The starting design is a 64-residue helical minibinder against an acylphosphatase from the Parcubacteria group. All structures and binding effects described here are computed, and however reasonable they look, none has been measured.

Target sequence: MAKKRIEARISGRVQVVMYRDFAVRRACSLGVVGEVWNEDDGTVSLVGEGEEEQLRAFEGELKKGSLLSHVERVDIARKEATGEFKDFRIKYEDL

Starting binder sequence: GLSDREAAELARNLMILYMQSRGAGLSDDEIADIFSVEIKKFYPGYSDEDIRELAEDFLDAADQ

Here is the predicted structure of the unmutated complex.
Amino acid sequence: MAKKRIEARISGRVQVVMYRDFAVRRACSLGVVGEVWNEDDGTVSLVGEGEEEQLRAFEGELKKGSLLSHVERVDIARKEATGEFKDFRIKYEDL
Amino acid sequence: GLSDREAAELARNLMILYMQSRGAGLSDDEIADIFSVEIKKFYPGYSDEDIRELAEDFLDAADQ
């Protein structure tokens, strides 16, 4: 079955609330691979690849958010998978 | 999701419960149960399964 890709931008109180850790745990549970990172504007960005059903479940989790978060908006673009990922991890800037 | 004030209150309450529970030697299951009761107050519409998952997320983070 063909894998799919989502590219998401999450807005709200989503930084410093363990949102990226939450995303990693949910992606691993659902079999989604990719990465998640903070943006300078306070949003969180991610890329997820997997089966369509797995990605739909993951999108639902992203809208719920982590325990202390407040998710205001999740913007999603759908694309063909690249196959570039082997796991789901937090992407850190080189600092 | 929670308001800023609710998130701060819940985080404070869970950290107090965590320190008390570890000091008393409670198991992870017992601590997650205690967390679940507190989290339910802030998420009354969530299922028990969803509440437990959030409790375990917090416990894992606190143990770091």

The binder sits around a target loop that carries L67 and L68. Binder residues A7, L10 and A11 in helix 1 cover L68, while L10, I39, Y43, L54 and F58 surround L67. Along binder helix 3, D50, E53 and D57 form salt bridges with the target's basic K64, R26 and R25, and A61 rests on target M18. Near the binder's N-terminus, L2 and D4 reach target R13.

## Trial 1: E53Y

E53Y, in binder helix 3, is predicted to bind worse. The glutamate lies against target R26 and forms a salt bridge with it, though it is also near the like-charged target E61. The variant cannot be placed reliably, so the cause is uncertain; a rigid aromatic ring may fit poorly here.

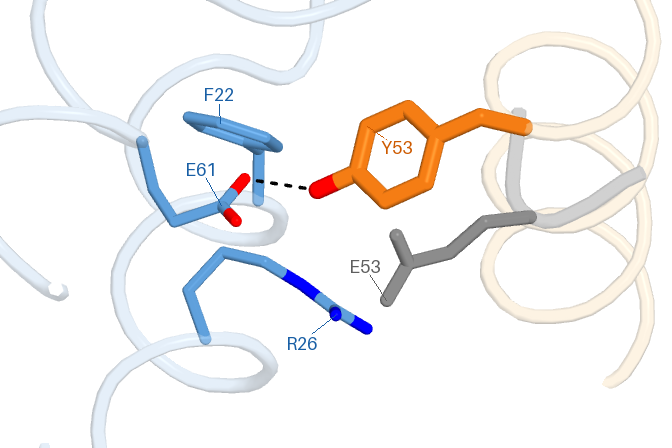
E53Y beside target F22, R26 and E61, with the old side chain in gray, the new one in orange and target residues in blue. Here and below, any dashes link polar atoms that lie close in one sampled model; a bond that most other predictions lack is treated as absent in the text.

## Trial 2: L54Y

Predicted affinity is lower with L54Y. This helix 3 leucine makes a nonpolar contact with target L67. No dependable bound structure emerges for tyrosine, whose particular shape or hydroxyl group may not suit the site.

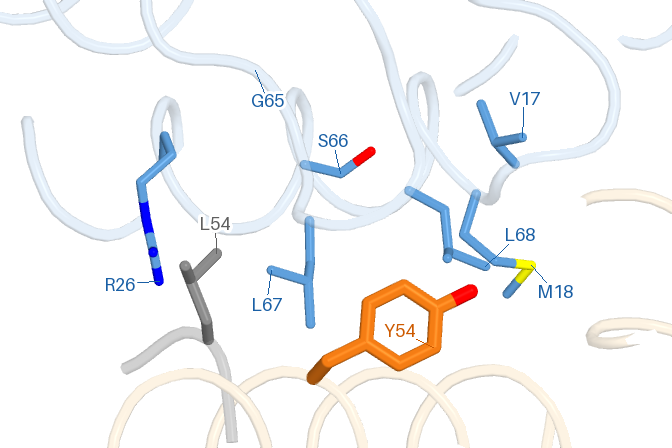
L54Y with nearby target residues, including M18, G65, S66 and L67.

## Trial 3: L2H

L2H, in the binder's N-terminal loop, is predicted to be harmful. The L2 backbone hydrogen-bonds to target R13 and S69. Histidine could in principle do the same, so the side chain may help position the loop, but the variant's placement is too uncertain to tell.

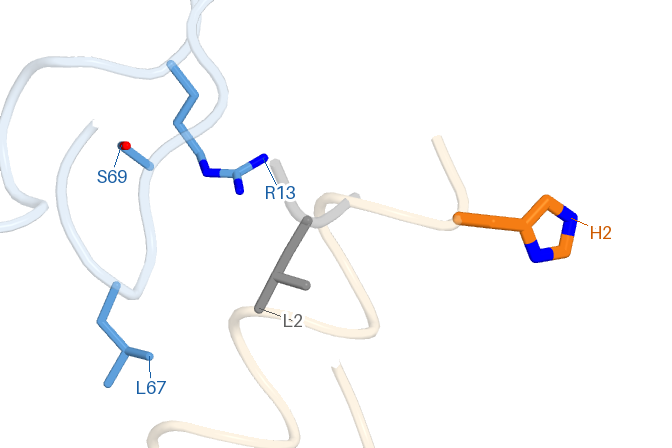
L2H laid onto the parent's pose, near target R13, L67 and S69.

## Trial 4: D57K

With D57K, the design is predicted to bind worse. From helix 3, the aspartate pairs with target R25 and R26 and also leans on R25. The variant has no trustworthy pose, but a positive lysine would probably be repelled by these arginines.

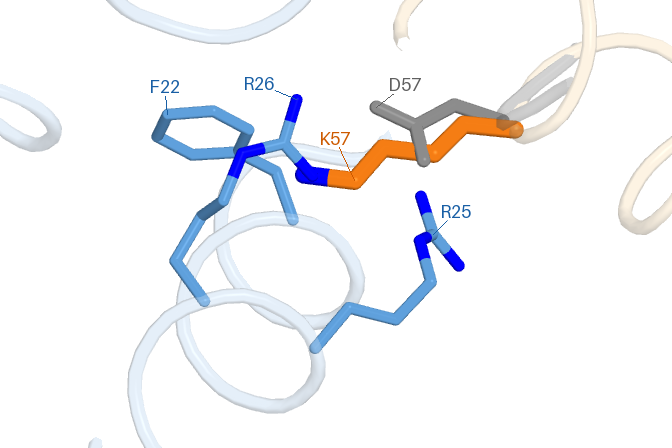
D57K superimposed on the parent's pose, with target F22, R25 and R26.

## Trial 5: L54W

L54W is predicted to bind better, and this variant becomes the parent sequence. Where leucine contacts only target L67, tryptophan spreads across K64, S66 and L67 and hydrogen-bonds to the G65 backbone. Binder Y46 and D50 also come to rest against target K64. Since tyrosine is unfavorable here, the benefit likely comes from the indole's shape and NH donor rather than from aromatic bulk alone.

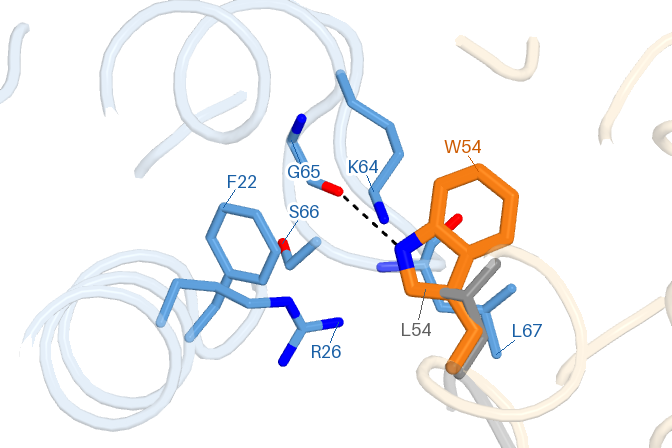
L54W beside the target loop residues K64, G65, S66 and L67.

## Trial 6: D50Y

Predicted affinity is far lower with D50Y. In the parent sequence, this helix 3 aspartate touches target K64 and forms a salt bridge with it, despite the nearby negative charge of target E61. Losing that pairing and adding a large ring may both matter, though the variant gives no reliable complex to inspect.

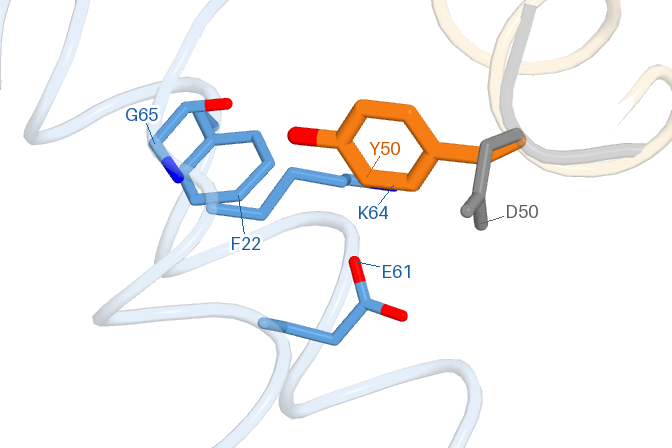
D50Y laid onto the parent's pose, among target F22, E61, K64 and G65.

## Trial 7: S3T

The change S3T, in the N-terminal loop, is predicted to be helpful and is carried forward. Serine only grazes target R13, whereas threonine hydrogen-bonds to it through the backbone. The backbone bond between binder L2 and target S69, absent from the parent's model, also returns. A branched side chain might steady the loop, but these bonds do not require threonine and explain the gain only tentatively.

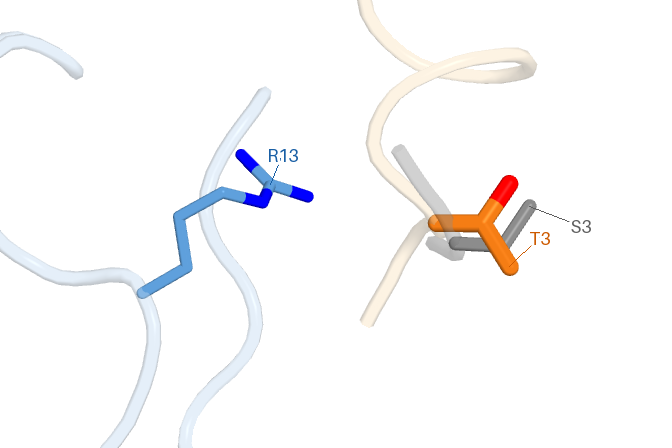
S3T next to target R13.

## Trial 8: A7E

A7E, in helix 1, is predicted to bind far worse. The alanine's methyl group sits directly against target L68. There is no convincing pose for the variant; a longer, charged side chain probably crowds this nonpolar contact and is costly to remove from water.

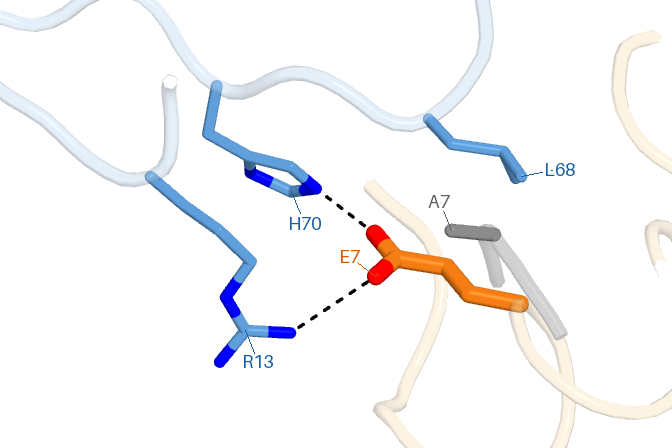
A7E with target R13, L68 and H70.

## Trial 9: Y43K

Predicted affinity is higher with Y43K, which joins the parent sequence. In the loop after helix 2, tyrosine lies on target L67 and hydrogen-bonds to its backbone; lysine keeps only the packing, presumably through its hydrocarbon stem. Elsewhere, binder G1 gains a backbone hydrogen bond to target H70, and binder E53 loses a salt bridge to target K64. This mixed exchange does not clearly explain the result.

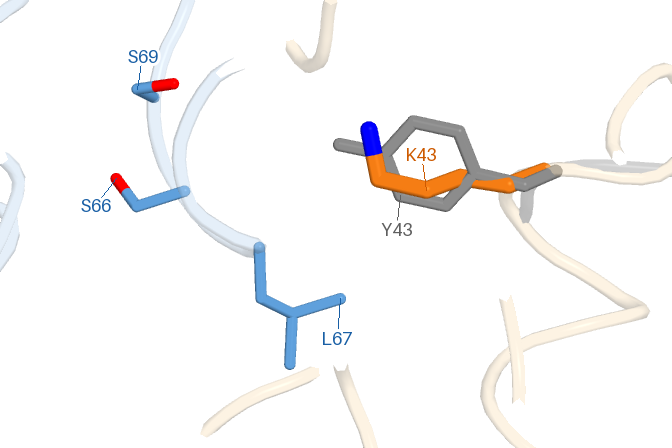
Y43K alongside target S66, L67 and S69.

## Trial 10: D50Q

D50Q is predicted to be harmful. Glutamine removes the negative charge near target E61, but offers target K64 just a hydrogen bond in place of packing and a salt bridge. Binder L2 also loses its backbone bond to target S69. Together with D50Y, this suggests that attraction to K64 outweighs repulsion from E61.

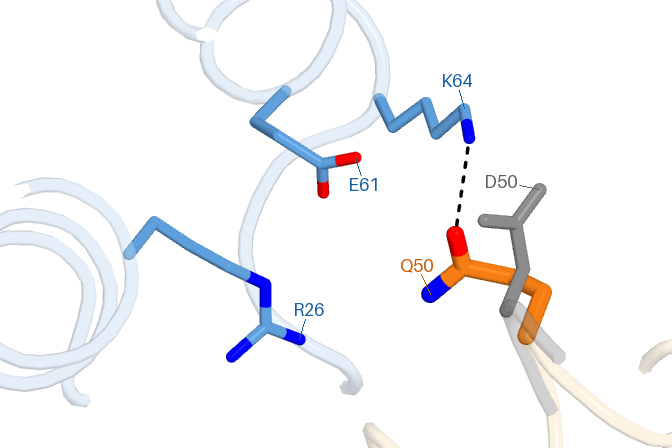
D50Q near target R26, E61 and K64.

## Trial 11: F58N

The F58N variant is predicted to bind far worse. Phenylalanine in helix 3 presses against target L67, while the smaller, polar asparagine hardly reaches L67 or M18. The bond from binder L2 to target S69 disappears as well. The likely cost is a gap in the hydrophobic enclosure around L67.

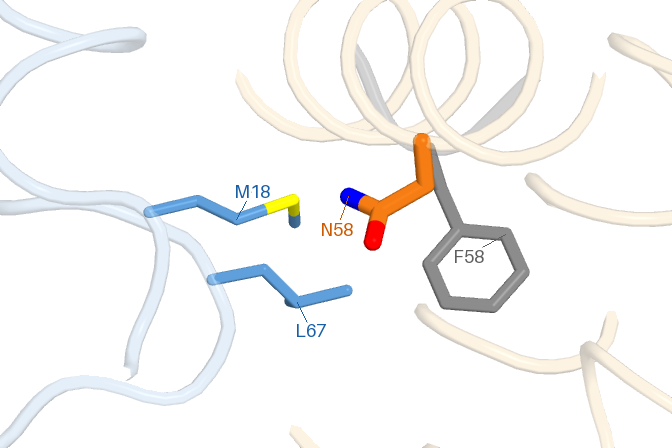
F58N with target M18 and L67.

## Trial 12: E53L

With E53L, predicted affinity is higher, and the change is kept. Leucine still lies against target R26, giving up the salt bridge but also removing a like charge near target E61. Binder G1 loses its hydrogen bond to target H70. Relief of repulsion may contribute, but tyrosine also removes the charge without benefit, so leucine's smaller aliphatic shape probably matters too.

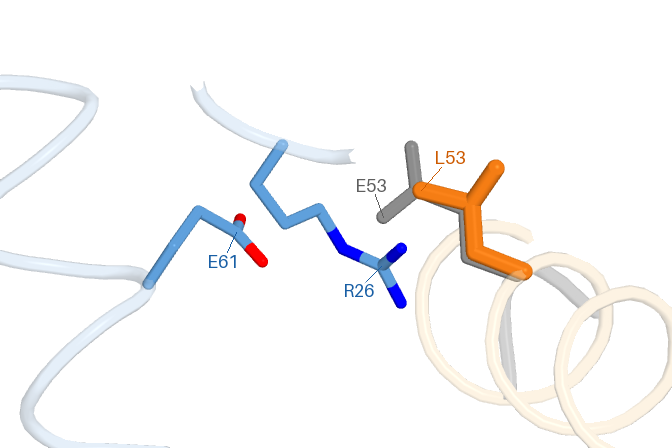
E53L beside target R26 and E61.

## Trial 13: T3S

Returning to serine with T3S is predicted to be harmless, with no clear gain, so the parent sequence keeps threonine. This time threonine only brushes target R13, and serine makes the backbone hydrogen bond. Binder G1 regains its bond to target H70, while binder Y46 loses its packing on target K64. The R13 bond thus appears with either residue, and threonine's earlier advantage may depend on the surrounding sequence.

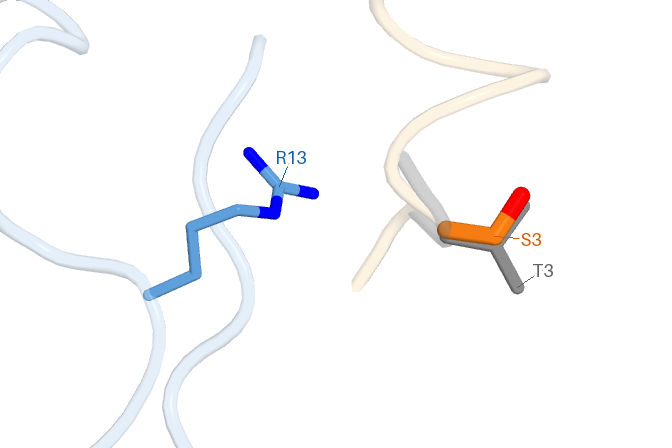
T3S next to target R13.

## Trial 14: E56D

Predicted affinity is about the same with E56D, which is not carried forward. Both acids at this helix 3 position make only marginal contact with target R25, so shortening the side chain probably has little to disturb.

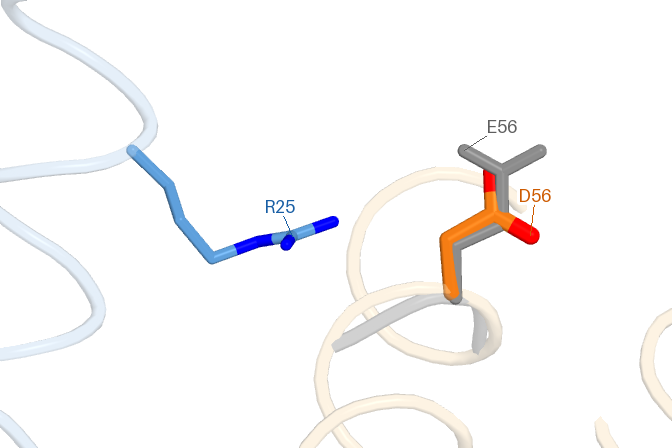
E56D near target R25.

## Trial 15: L2Y

L2Y is predicted to bind worse. Tyrosine preserves leucine's contact with target L68 and adds a hydrogen bond to the L67 backbone, but the backbone bonds to target R13 and S69 are gone. Binder L10 also loses its packing on L68, while binder D4 and D60 settle against target R13 and R25, respectively. The new contacts apparently do not make up for those lost.

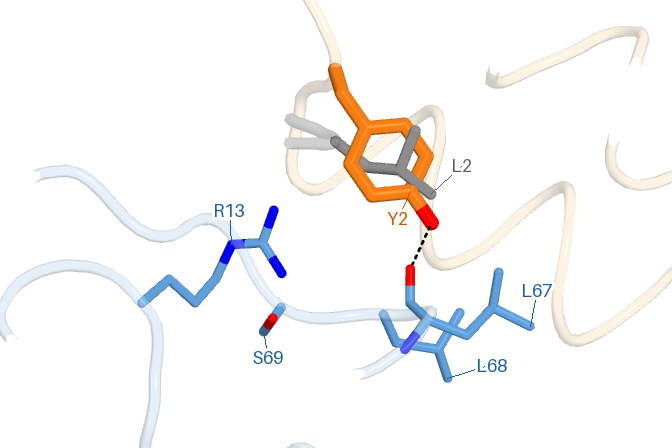
L2Y among target R13, L67, L68 and S69.

## Trial 16: D60E

The change D60E, in helix 3, is predicted to be harmless but no real help, and the parent sequence stays. Aspartate forms a salt bridge with target R25, which the longer glutamate scarcely contacts. Binder D57 also stops packing against R25. Their loss has little effect, suggesting that these particular contacts contribute little.

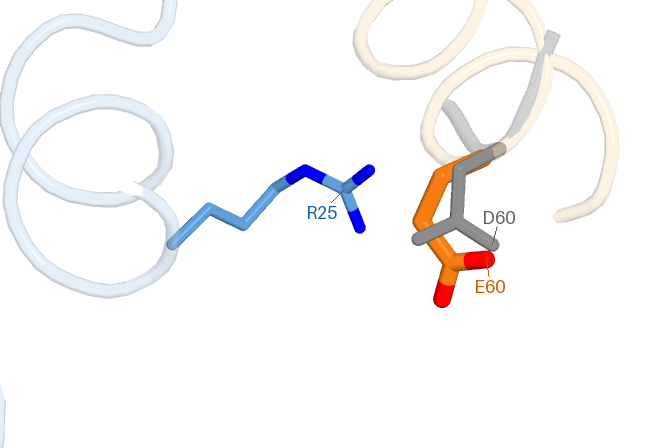
D60E beside target R25.

## The final design

The best design overall carries S3T, Y43K, E53L and L54W. It is predicted to bind far better than the starting design, and its interface is modelled with confidence.

Final binder sequence: GLTDREAAELARNLMILYMQSRGAGLSDDEIADIFSVEIKKFKPGYSDEDIRLWAEDFLDAADQ

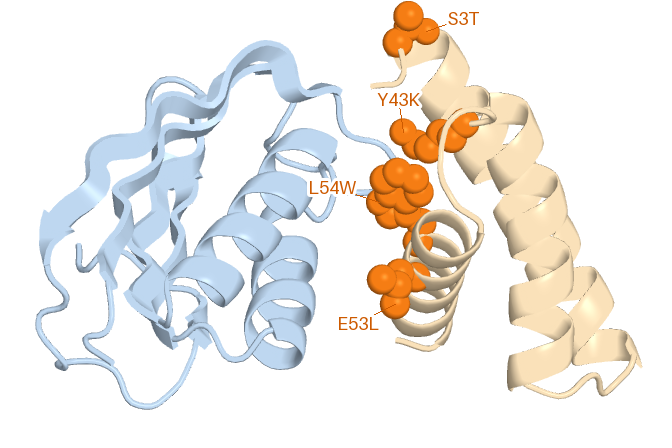
The whole final complex, with the target in pale blue, the binder in pale orange and side chains that differ from the start as orange spheres.

## What this target wants from a binder

The predictions favor a close nonpolar fit around target L67 and L68. Binder A7, L10, A11 and L2 cover L68, while L10, I39, K43, W54 and F58 enclose L67. Position 7 appears to need a small nonpolar side chain and position 58 a large hydrophobic one; the charged or polar replacements tried there carry large predicted penalties. Position 54 favors tryptophan, which both spans the target loop and bonds to its backbone, over leucine or tyrosine.

Around this core, the predictions favor aspartate at binder position 50, facing target K64, and at 57, facing target R25 and R26. Not every salt bridge is as valuable: position 53, near target R26 and E61, does better with leucine, and position 60 tolerates losing its pairing. Leucine is preferred at position 2, whose backbone bonds to target R13 and S69. Lysine is favored at 43 for unclear reasons, and in the final context position 3 accepts threonine or serine.

The changes to avoid, by these predictions, are removing the charge at binder position 50, reversing it at 57, making 7 or 58 polar, and placing histidine at 2 or tyrosine at 2, 50, 53 or 54.